# Design review: a minibinder for a bacterial DNA-binding protein

The target was a bacterial DNA-binding protein, or possibly one domain of it: MKTVTLDVRPPADSMADFARVWKTGKAQKTARISFATPELLWRVLTEKRWELLKVLCGAGPVSIREAARRAERDVKAVHGDVTALLNAGVLDKTEDGRIVFPYEAVKVEFLLQAA

The starting design was a 64-residue minibinder: NDALISRFPPDAGRNPKAGARRFRQHLRRLRRAQREDPGNRRIRRLVAQAEAISAIVEEDLRRQ

Backbone model:
């Protein structure tokens, strides 16, 4: 099952991990989408956008119209959410213009700590 | 600011061209954010880090 982990961590750490993977050639076990702050995560992943990701998990490439059909939502509203998720780098676009969330599951983990 | 969201392939060593492409996209987003907020020291430091990594990545691709 292809899972992505959404976490909150400094962007510098995410780039350091990429550099380590590049240098060692060893793949990491988990795919990650890292947000600099919890506020950024919540701003990007609204309740409706979470529901949309659940529809897209494991669905493969679909058109925006098909995503709207599966989510049982208005196409214009879904188009807005898809555009935001593409701009955030959460969704991918295929060469034929369809969208894909190339994961079957999403795990969310972050640590809230006192300063 | 979407430039502060990071998504890199966990398998860049197996598909280095795709890994490099994703990193270039990230660097472009950071540079855009820097142009839009030039006084932001945090973004400036992130751009510097990304440029250093990109230099290594692109040199490695050239030498194979």
């Amino acid at each position: 099952m292809k899972t992505v982990t959404l976490d909150v961590r400094p962007p510098a750490d995410s780039m350091a991990d990429f550099a380590r993977v590049w240098k060692t050639g060893k793949a990491q076990k988990t795919a990650r989408i890292s947000f600099a702050t919890p506020e950024l995560l919540w701003r990007v992943l609204t309740e409706k956008r979470w529901e949309l990701l659940k529809v897209l998990c494991g669905a493969g490439p679909v058109s925006i119209r098909e995503a709207a059909r599966r989510a049982e939502r208005d196409v214009k509203a879904v188009h807005g959410d898809v555009t935001a998720l593409l701009n955030a780098g959460v969704l991918d676009k295929t060469e034929d213009g369809r969208i894909v969330f190339p994961y079957e599951a999403v795990k969310v983990e972050f640590l809230l700590q006192a300063a | 600011n979407d430039a502060l969201i990071s998504r890199f392939p966990p398998d860049a060593g197996r598909n280095p061209k795709a890994g490099a492409r994703r990193f270039r996209q990230h660097l472009r987003r950071l540079r855009r954010a820097q142009r839009e907020d030039p006084g932001n020291r945090r973004i400036r430091r992130l751009v510097a880090q990304a440029e250093a990594i990109s230099a290594i990545v692109e040199e490695d691709l050239r030498r194979q």

All structures and outcomes here were computed, and no affinity was measured.

The binder laid its N-terminal loop along a target strand, making backbone hydrogen bonds to target Ser34 and Ala36. Binder Arg7 and Arg22 formed salt bridges with target Asp92. The binder's two helices, with Phe8 from the loop, covered a target helix bearing Met15, Phe18 and Trp22. Each step made substitutions in the baseline, the best binder up to that point.

## The loop and the first helix

Step 1. Carrying Ile5→Tyr in the loop and Arg22→Tyr and Phe23→Arg in the first helix, the binder was predicted to bind far more weakly than the baseline. No reliable pose emerged. The original residues had supplied a salt bridge to target Asp92 and hydrophobic contacts with target Phe35, Leu40, Met15 and Phe18, so several losses were plausible.

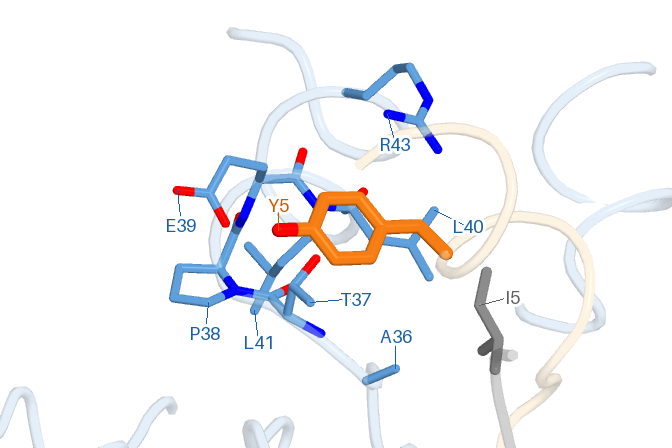
Ile5→Tyr overlaid on the earlier pose near target Leu40, with the old side chain gray, the new one orange and target residues blue. The close-ups each come from a single predicted structure, whose polar contacts are dashed; the description keeps to bonds found in a majority of the models.

Step 2. I'd call the loop substitutions Asp2→Glu and Ser6→Thr a predicted winner for binding. Binder Thr6 kept the backbone bond to target Ser34, met target Pro11 and hydrogen-bonded to target Ser14, while Glu2 retained only target Asn87. Threonine's extra methyl may have improved the fit, though neither substitution was tested alone. Both entered the baseline.

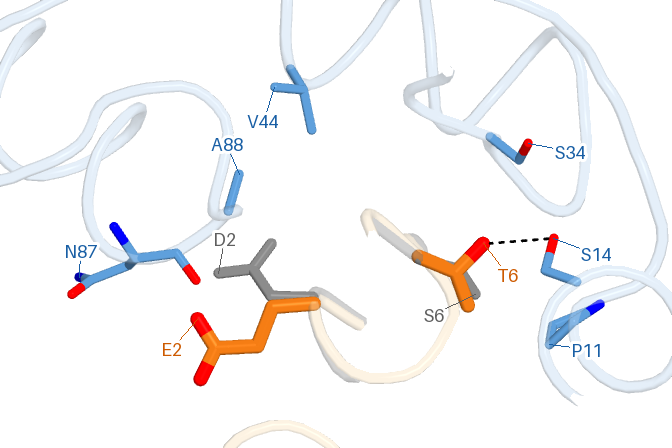
Ser6→Thr and Asp2→Glu with target Pro11, Ser14, Ser34 and Asn87.

Step 3. Modeling suggested that Thr6→Pro and Ala12→Ile in the loop, with Phe23→Pro, greatly loosened binding. The binder could not be placed with confidence. Proline lacks an amide hydrogen, so it may have disrupted both the pairing with target Ser34 and the binder's first helix.

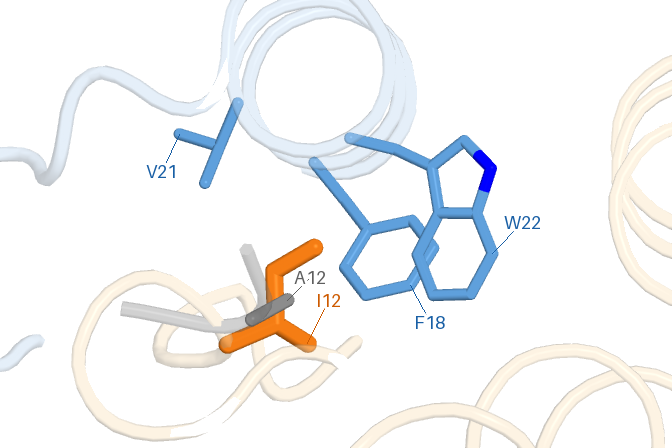
Ala12→Ile overlaid on the earlier pose near target Phe18, Val21 and Trp22.

## The face of the target helix

Step 4. With Arg41→Glu and Gln49→Met in the second helix, predicted binding roughly matched the baseline. Binder position 41 made no lasting contact in either form. Met49 traded a hydrogen bond to the target Ala12 backbone for contact with target Ala16, perhaps an even exchange. Neither substitution was kept.

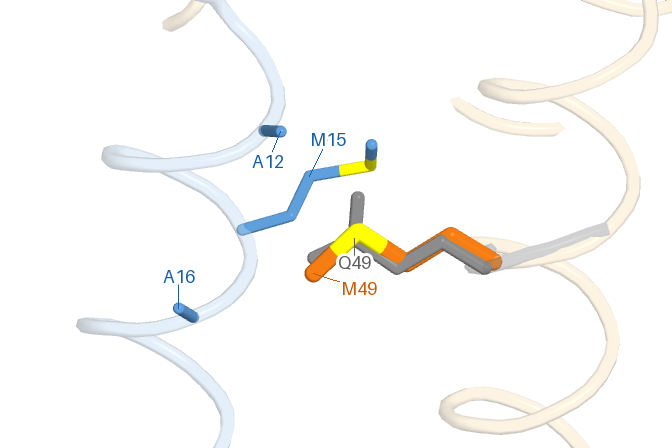
Gln49→Met with target Ala12, Met15 and Ala16.

Step 5. I'd call Phe8→Met and Asp11→Ile in the loop, with Leu61→Met in the second helix, a loser for predicted binding. Binder Met8 stayed on target Phe18 but left Ser14 and Met15 for Asp17, Gln28 and Arg32, and binder Thr6 lost its bond to target Ser14. Positions 11 and 61 changed little in their contacts, suggesting that the aromatic ring had helped seat the loop.

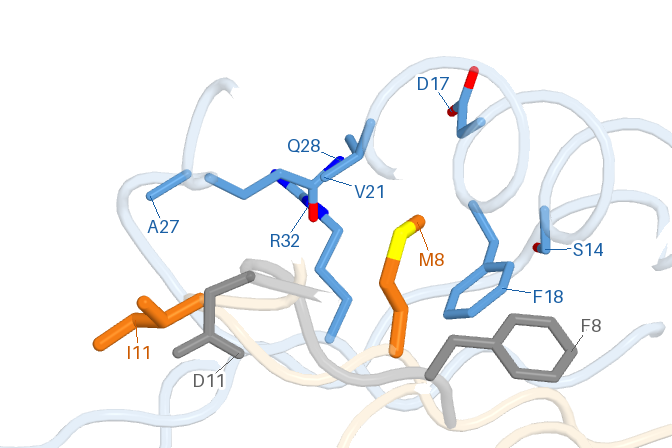
Phe8→Met and Asp11→Ile with target Ser14, Asp17, Phe18 and Gln28.

Step 6. The modeled complex suggested that the helix substitutions Phe23→Asp, Arg29→Thr and Val57→Leu loosened binding severely. Binder Asp23 lost target Met15 and put a charge beside target Phe18, probably a costly place to shed water. Thr29 gave up only marginal contacts, and Leu57 gained target Phe18 without rescuing the design.

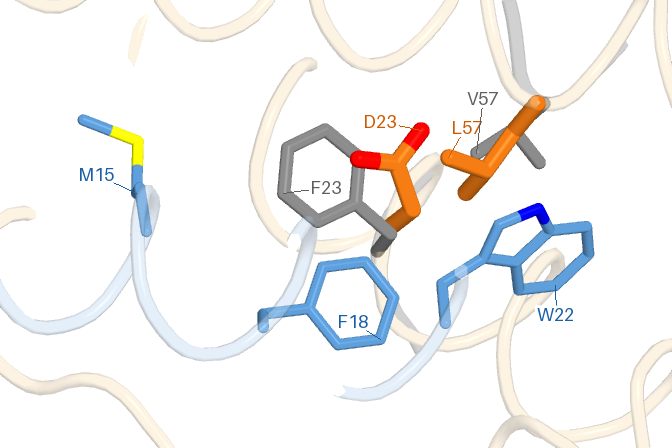
Val57→Leu and Phe23→Asp with target Met15, Phe18 and Trp22.

Step 7. Carrying Asp11→Leu, plus Leu46→Ile and Ile53→Met in the second helix, the binder formed a far weaker predicted interaction than the baseline. Both helix positions lost target Met15: Ile46 held only target Pro11, and Met53 reached toward target Trp22. Binder Leu11 found no steady partner. The helix substitutions stayed hydrophobic, so shape seemed to matter too.

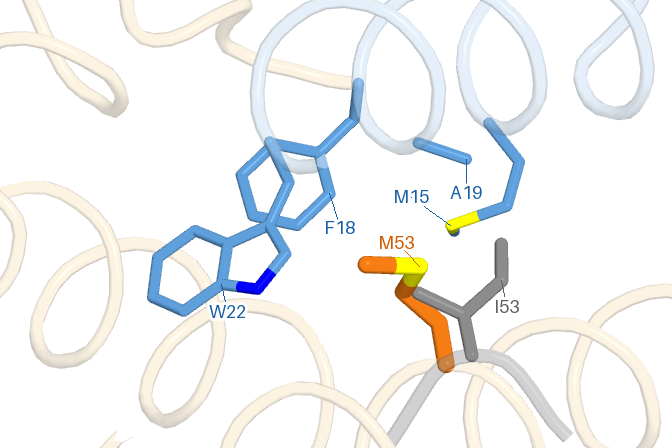
Ile53→Met with target Met15, Phe18, Ala19 and Trp22.

## Around target Gln28 and Asp92

Step 8. I'd call Pro10→Lys in the loop, with Arg22→Gln, a predicted loser. Binder Lys10 preserved proline's contacts with target Gln28, Thr30 and Ala31, whereas neutral Gln22 lost the salt bridge to target Asp92. That was the visible cost, although losing proline's rigidity may also have mattered.

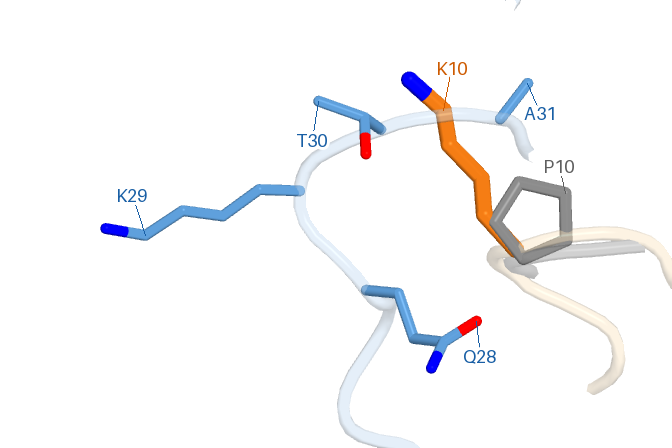
Pro10→Lys with target Gln28, Thr30 and Ala31.

Step 9. In the model, the loop substitutions Arg7→Val and Pro10→Met greatly loosened binding. Binder Arg7 had paired with target Asp92 and hydrogen-bonded to target Tyr103 and the backbone of Gly89 and Val90. Short, nonpolar valine could do none of this and only grazed the strand. Binder Met10 also lost the backbone bond to target Gln28, so the blame may have been shared.

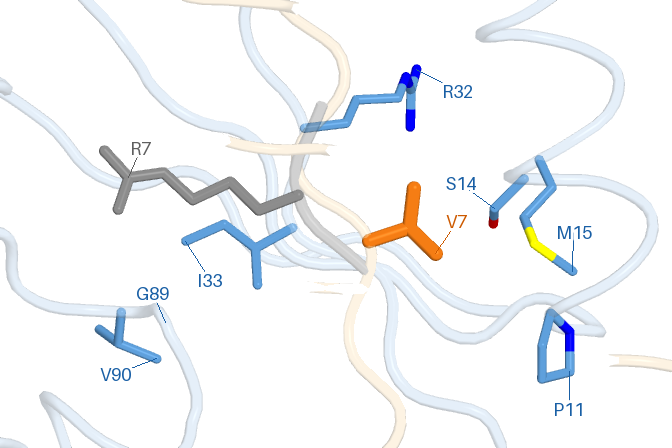
Arg7→Val with target Arg32, Ile33, Gly89 and Val90.

Step 10. With Pro10→Thr and, in the first helix, Pro16→Thr, the computed interaction was weaker than the baseline's. Binder Thr10 added a hydrogen bond to target Gln28 but shifted from target Thr30 and Ala31 to Phe18 and Val21. Thr16 merely brushed target Trp22, where proline had rested. The new bond apparently did not repay the lost packing or stiffness.

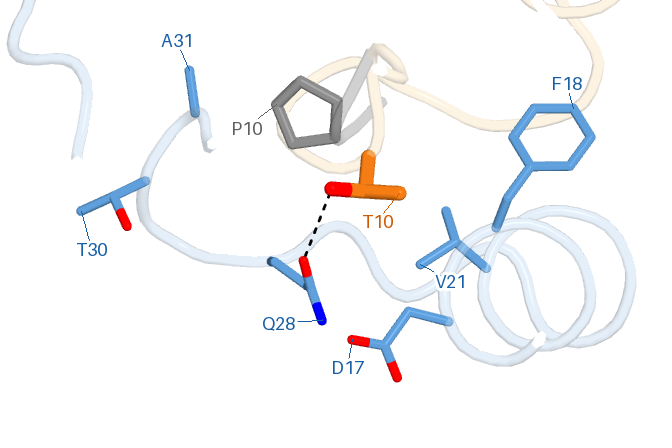
Pro10→Thr with target Phe18, Val21, Gln28 and Thr30.

Step 11. I'd call Ala12→Glu with Leu46→Ile a heavy loser for predicted binding. Binder Glu12 left target Phe18 for Gln28 and Lys29, and binder Pro10 lost its packing against that target loop. Ile46 lost target Ala12, as in step 7, hinting that branching near the backbone suited this position poorly.

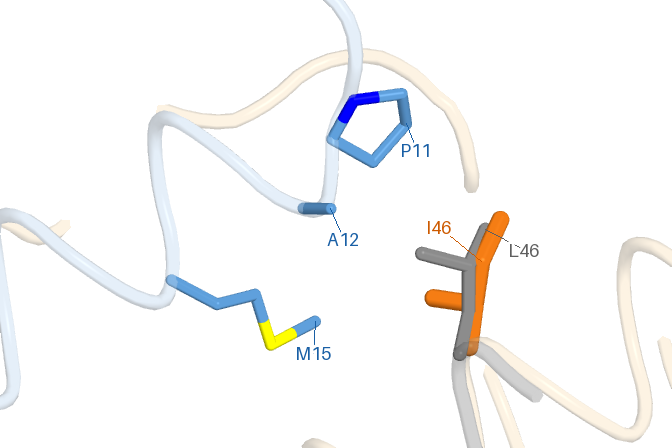
Leu46→Ile with target Pro11, Ala12 and Met15.

Step 12. The modeled complex suggested that Arg7→Met, Phe8→Leu and Gln49→Arg left binding far looser. Binder Met7 still lay against target Ile33 and Tyr103 but made none of arginine's polar bonds, suggesting that packing alone was insufficient. Other losses clouded that reading: Leu8 left target Ser14 and Met15, and Arg49 lost the bond to target Ala12.

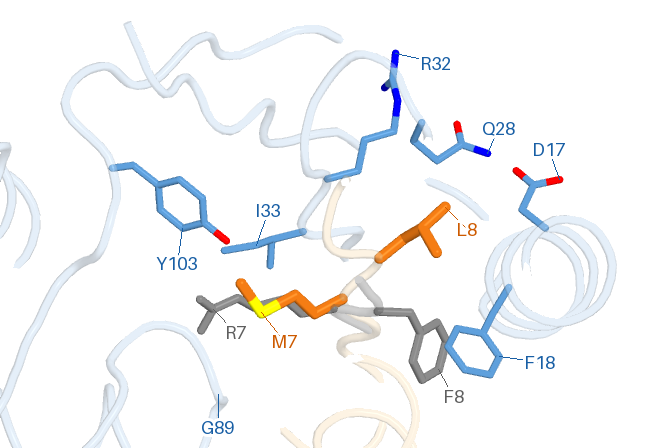
Arg7→Met and Phe8→Leu with target Phe18, Gln28, Ile33 and Tyr103.

## The binder's N-terminus and the surroundings of target Met15

Step 13. Carrying Ile5→Val in the loop, His26→Tyr in the first helix and Arg42→Leu in the second, the binder formed a stronger predicted interaction than the baseline. Val5 retained target Phe35 and Leu40, Tyr26 settled against target Met15, which histidine had only skimmed, and Leu42 made no steady contact. Binder Arg29 gained hydrogen bonds to the backbone of target Asn87 and Ala88, and Arg7 reached target Pro102. The smaller valine and larger ring may have allowed closer seating, but neither was isolated. All three entered the baseline.

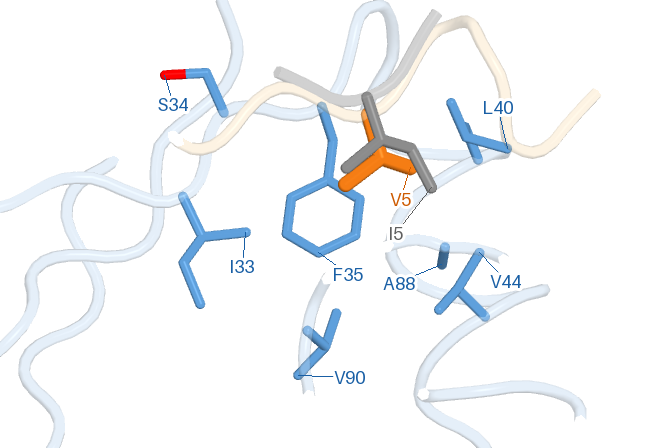
Ile5→Val with target Phe35, Leu40 and Ala88.

Step 14. I'd call Asn1→Asp at the N-terminus, with Ala50→Met in the second helix, a predicted loser by a wide margin. Binder position 1 remained peripheral. Met50 pressed onto target Met15 while binder Phe23 lost it. Crowding was possible, though these modest changes did not fully explain so large a drop.

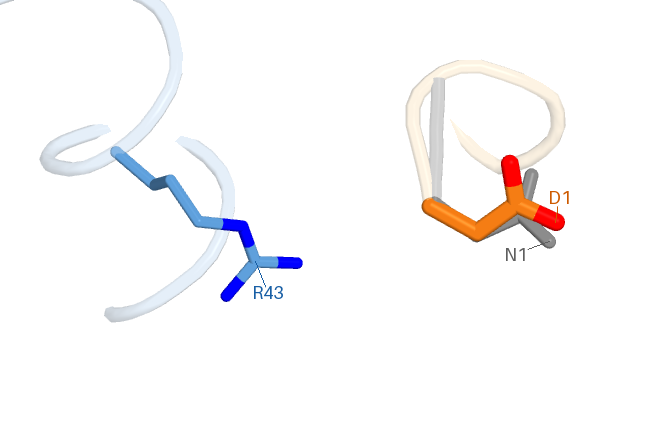
Asn1→Asp with target Arg43.

Step 15. Modeling indicated that Phe8→Ile, Pro10→Tyr and Phe23→Met loosened binding sharply. Binder Ile8 and Met23 both still touched target Met15 and Phe18, but Ile8 lost target Ser14 and Tyr10 left target Thr30 and Ala31. The phenylalanine rings may have filled this surface better than their nonaromatic replacements.

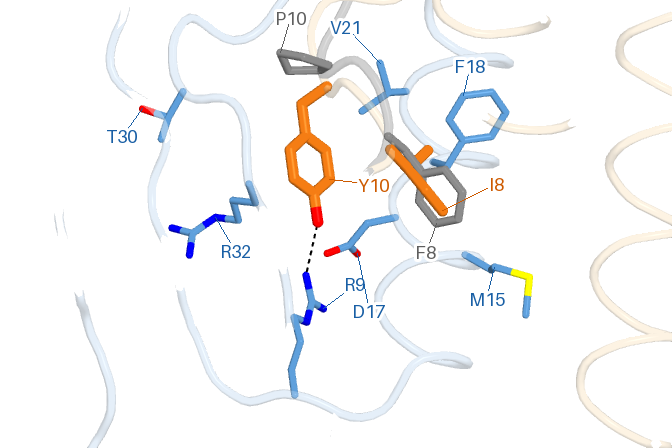
Pro10→Tyr and Phe8→Ile with target Met15, Phe18, Val21 and Thr30.

Step 16. With Arg22→Met, Phe23→Met and Leu46→Val, the predicted interaction was far weaker than the baseline's. Binder Met22 lost the bonds to target Asp92 and Gly89, Met23 lost target Met15, and Val46 lost target Ala12. Lost charge pairing and thinner packing probably both contributed.

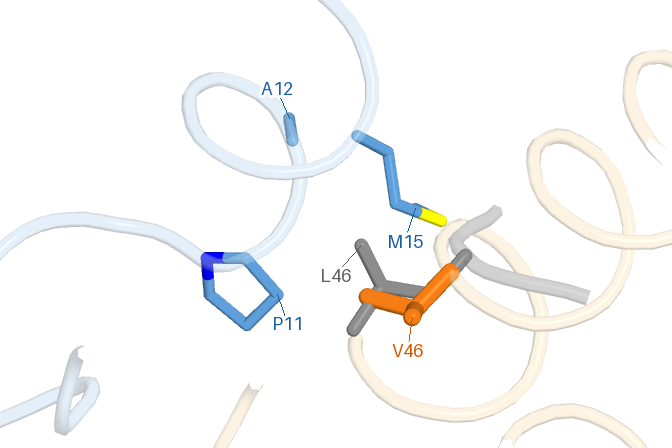
Leu46→Val with target Pro11, Ala12 and Met15.

## The whole interface

The best design came from step 13: NEALVTRFPPDAGRNPKAGARRFRQYLRRLRRAQREDPGNRLIRRLVAQAEAISAIVEEDLRRQ

It carried Asp2→Glu, Ile5→Val, Ser6→Thr, His26→Tyr and Arg42→Leu. Its interface was modeled with confidence, and its predicted binding was far better than that of the starting design.

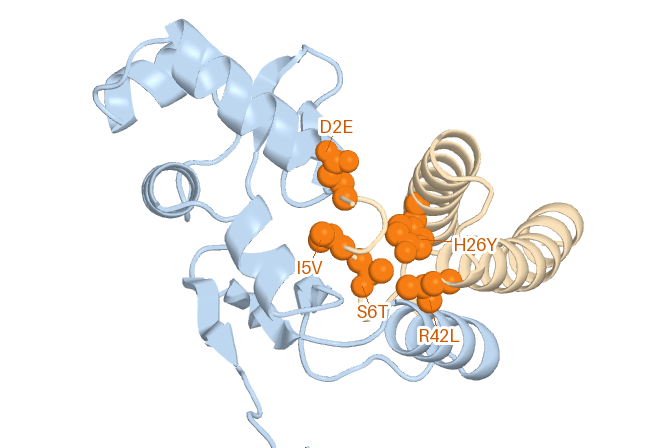
The final complex, with the target pale blue, the binder pale orange and side chains that differ from the start as orange spheres.

The predictions favored a binder loop paired to the target strand, with Arg7 and Arg22 supplying positive charge to target Asp92 and Pro10 resting by target Gln28. They also favored closely fitted hydrophobic cover for target Met15 and Phe18: aromatic Phe8 and Phe23 with aliphatic Leu46 and Ile53. Binder Pro16, Val57, Asp60 and Leu61 surrounded target Trp22. Gains came with a small hydroxyl side chain at binder position 6, a compact hydrophobe at 5 and tyrosine at 26, while position 49 appeared to tolerate methionine.

The predictions disfavored designs that removed either of those arginines, replaced Phe8, Pro10 or Phe23, put proline at 6, placed a β-branched residue at 46 or added bulk at 50. Every step combined substitutions, so each preference for a single position remained an inference.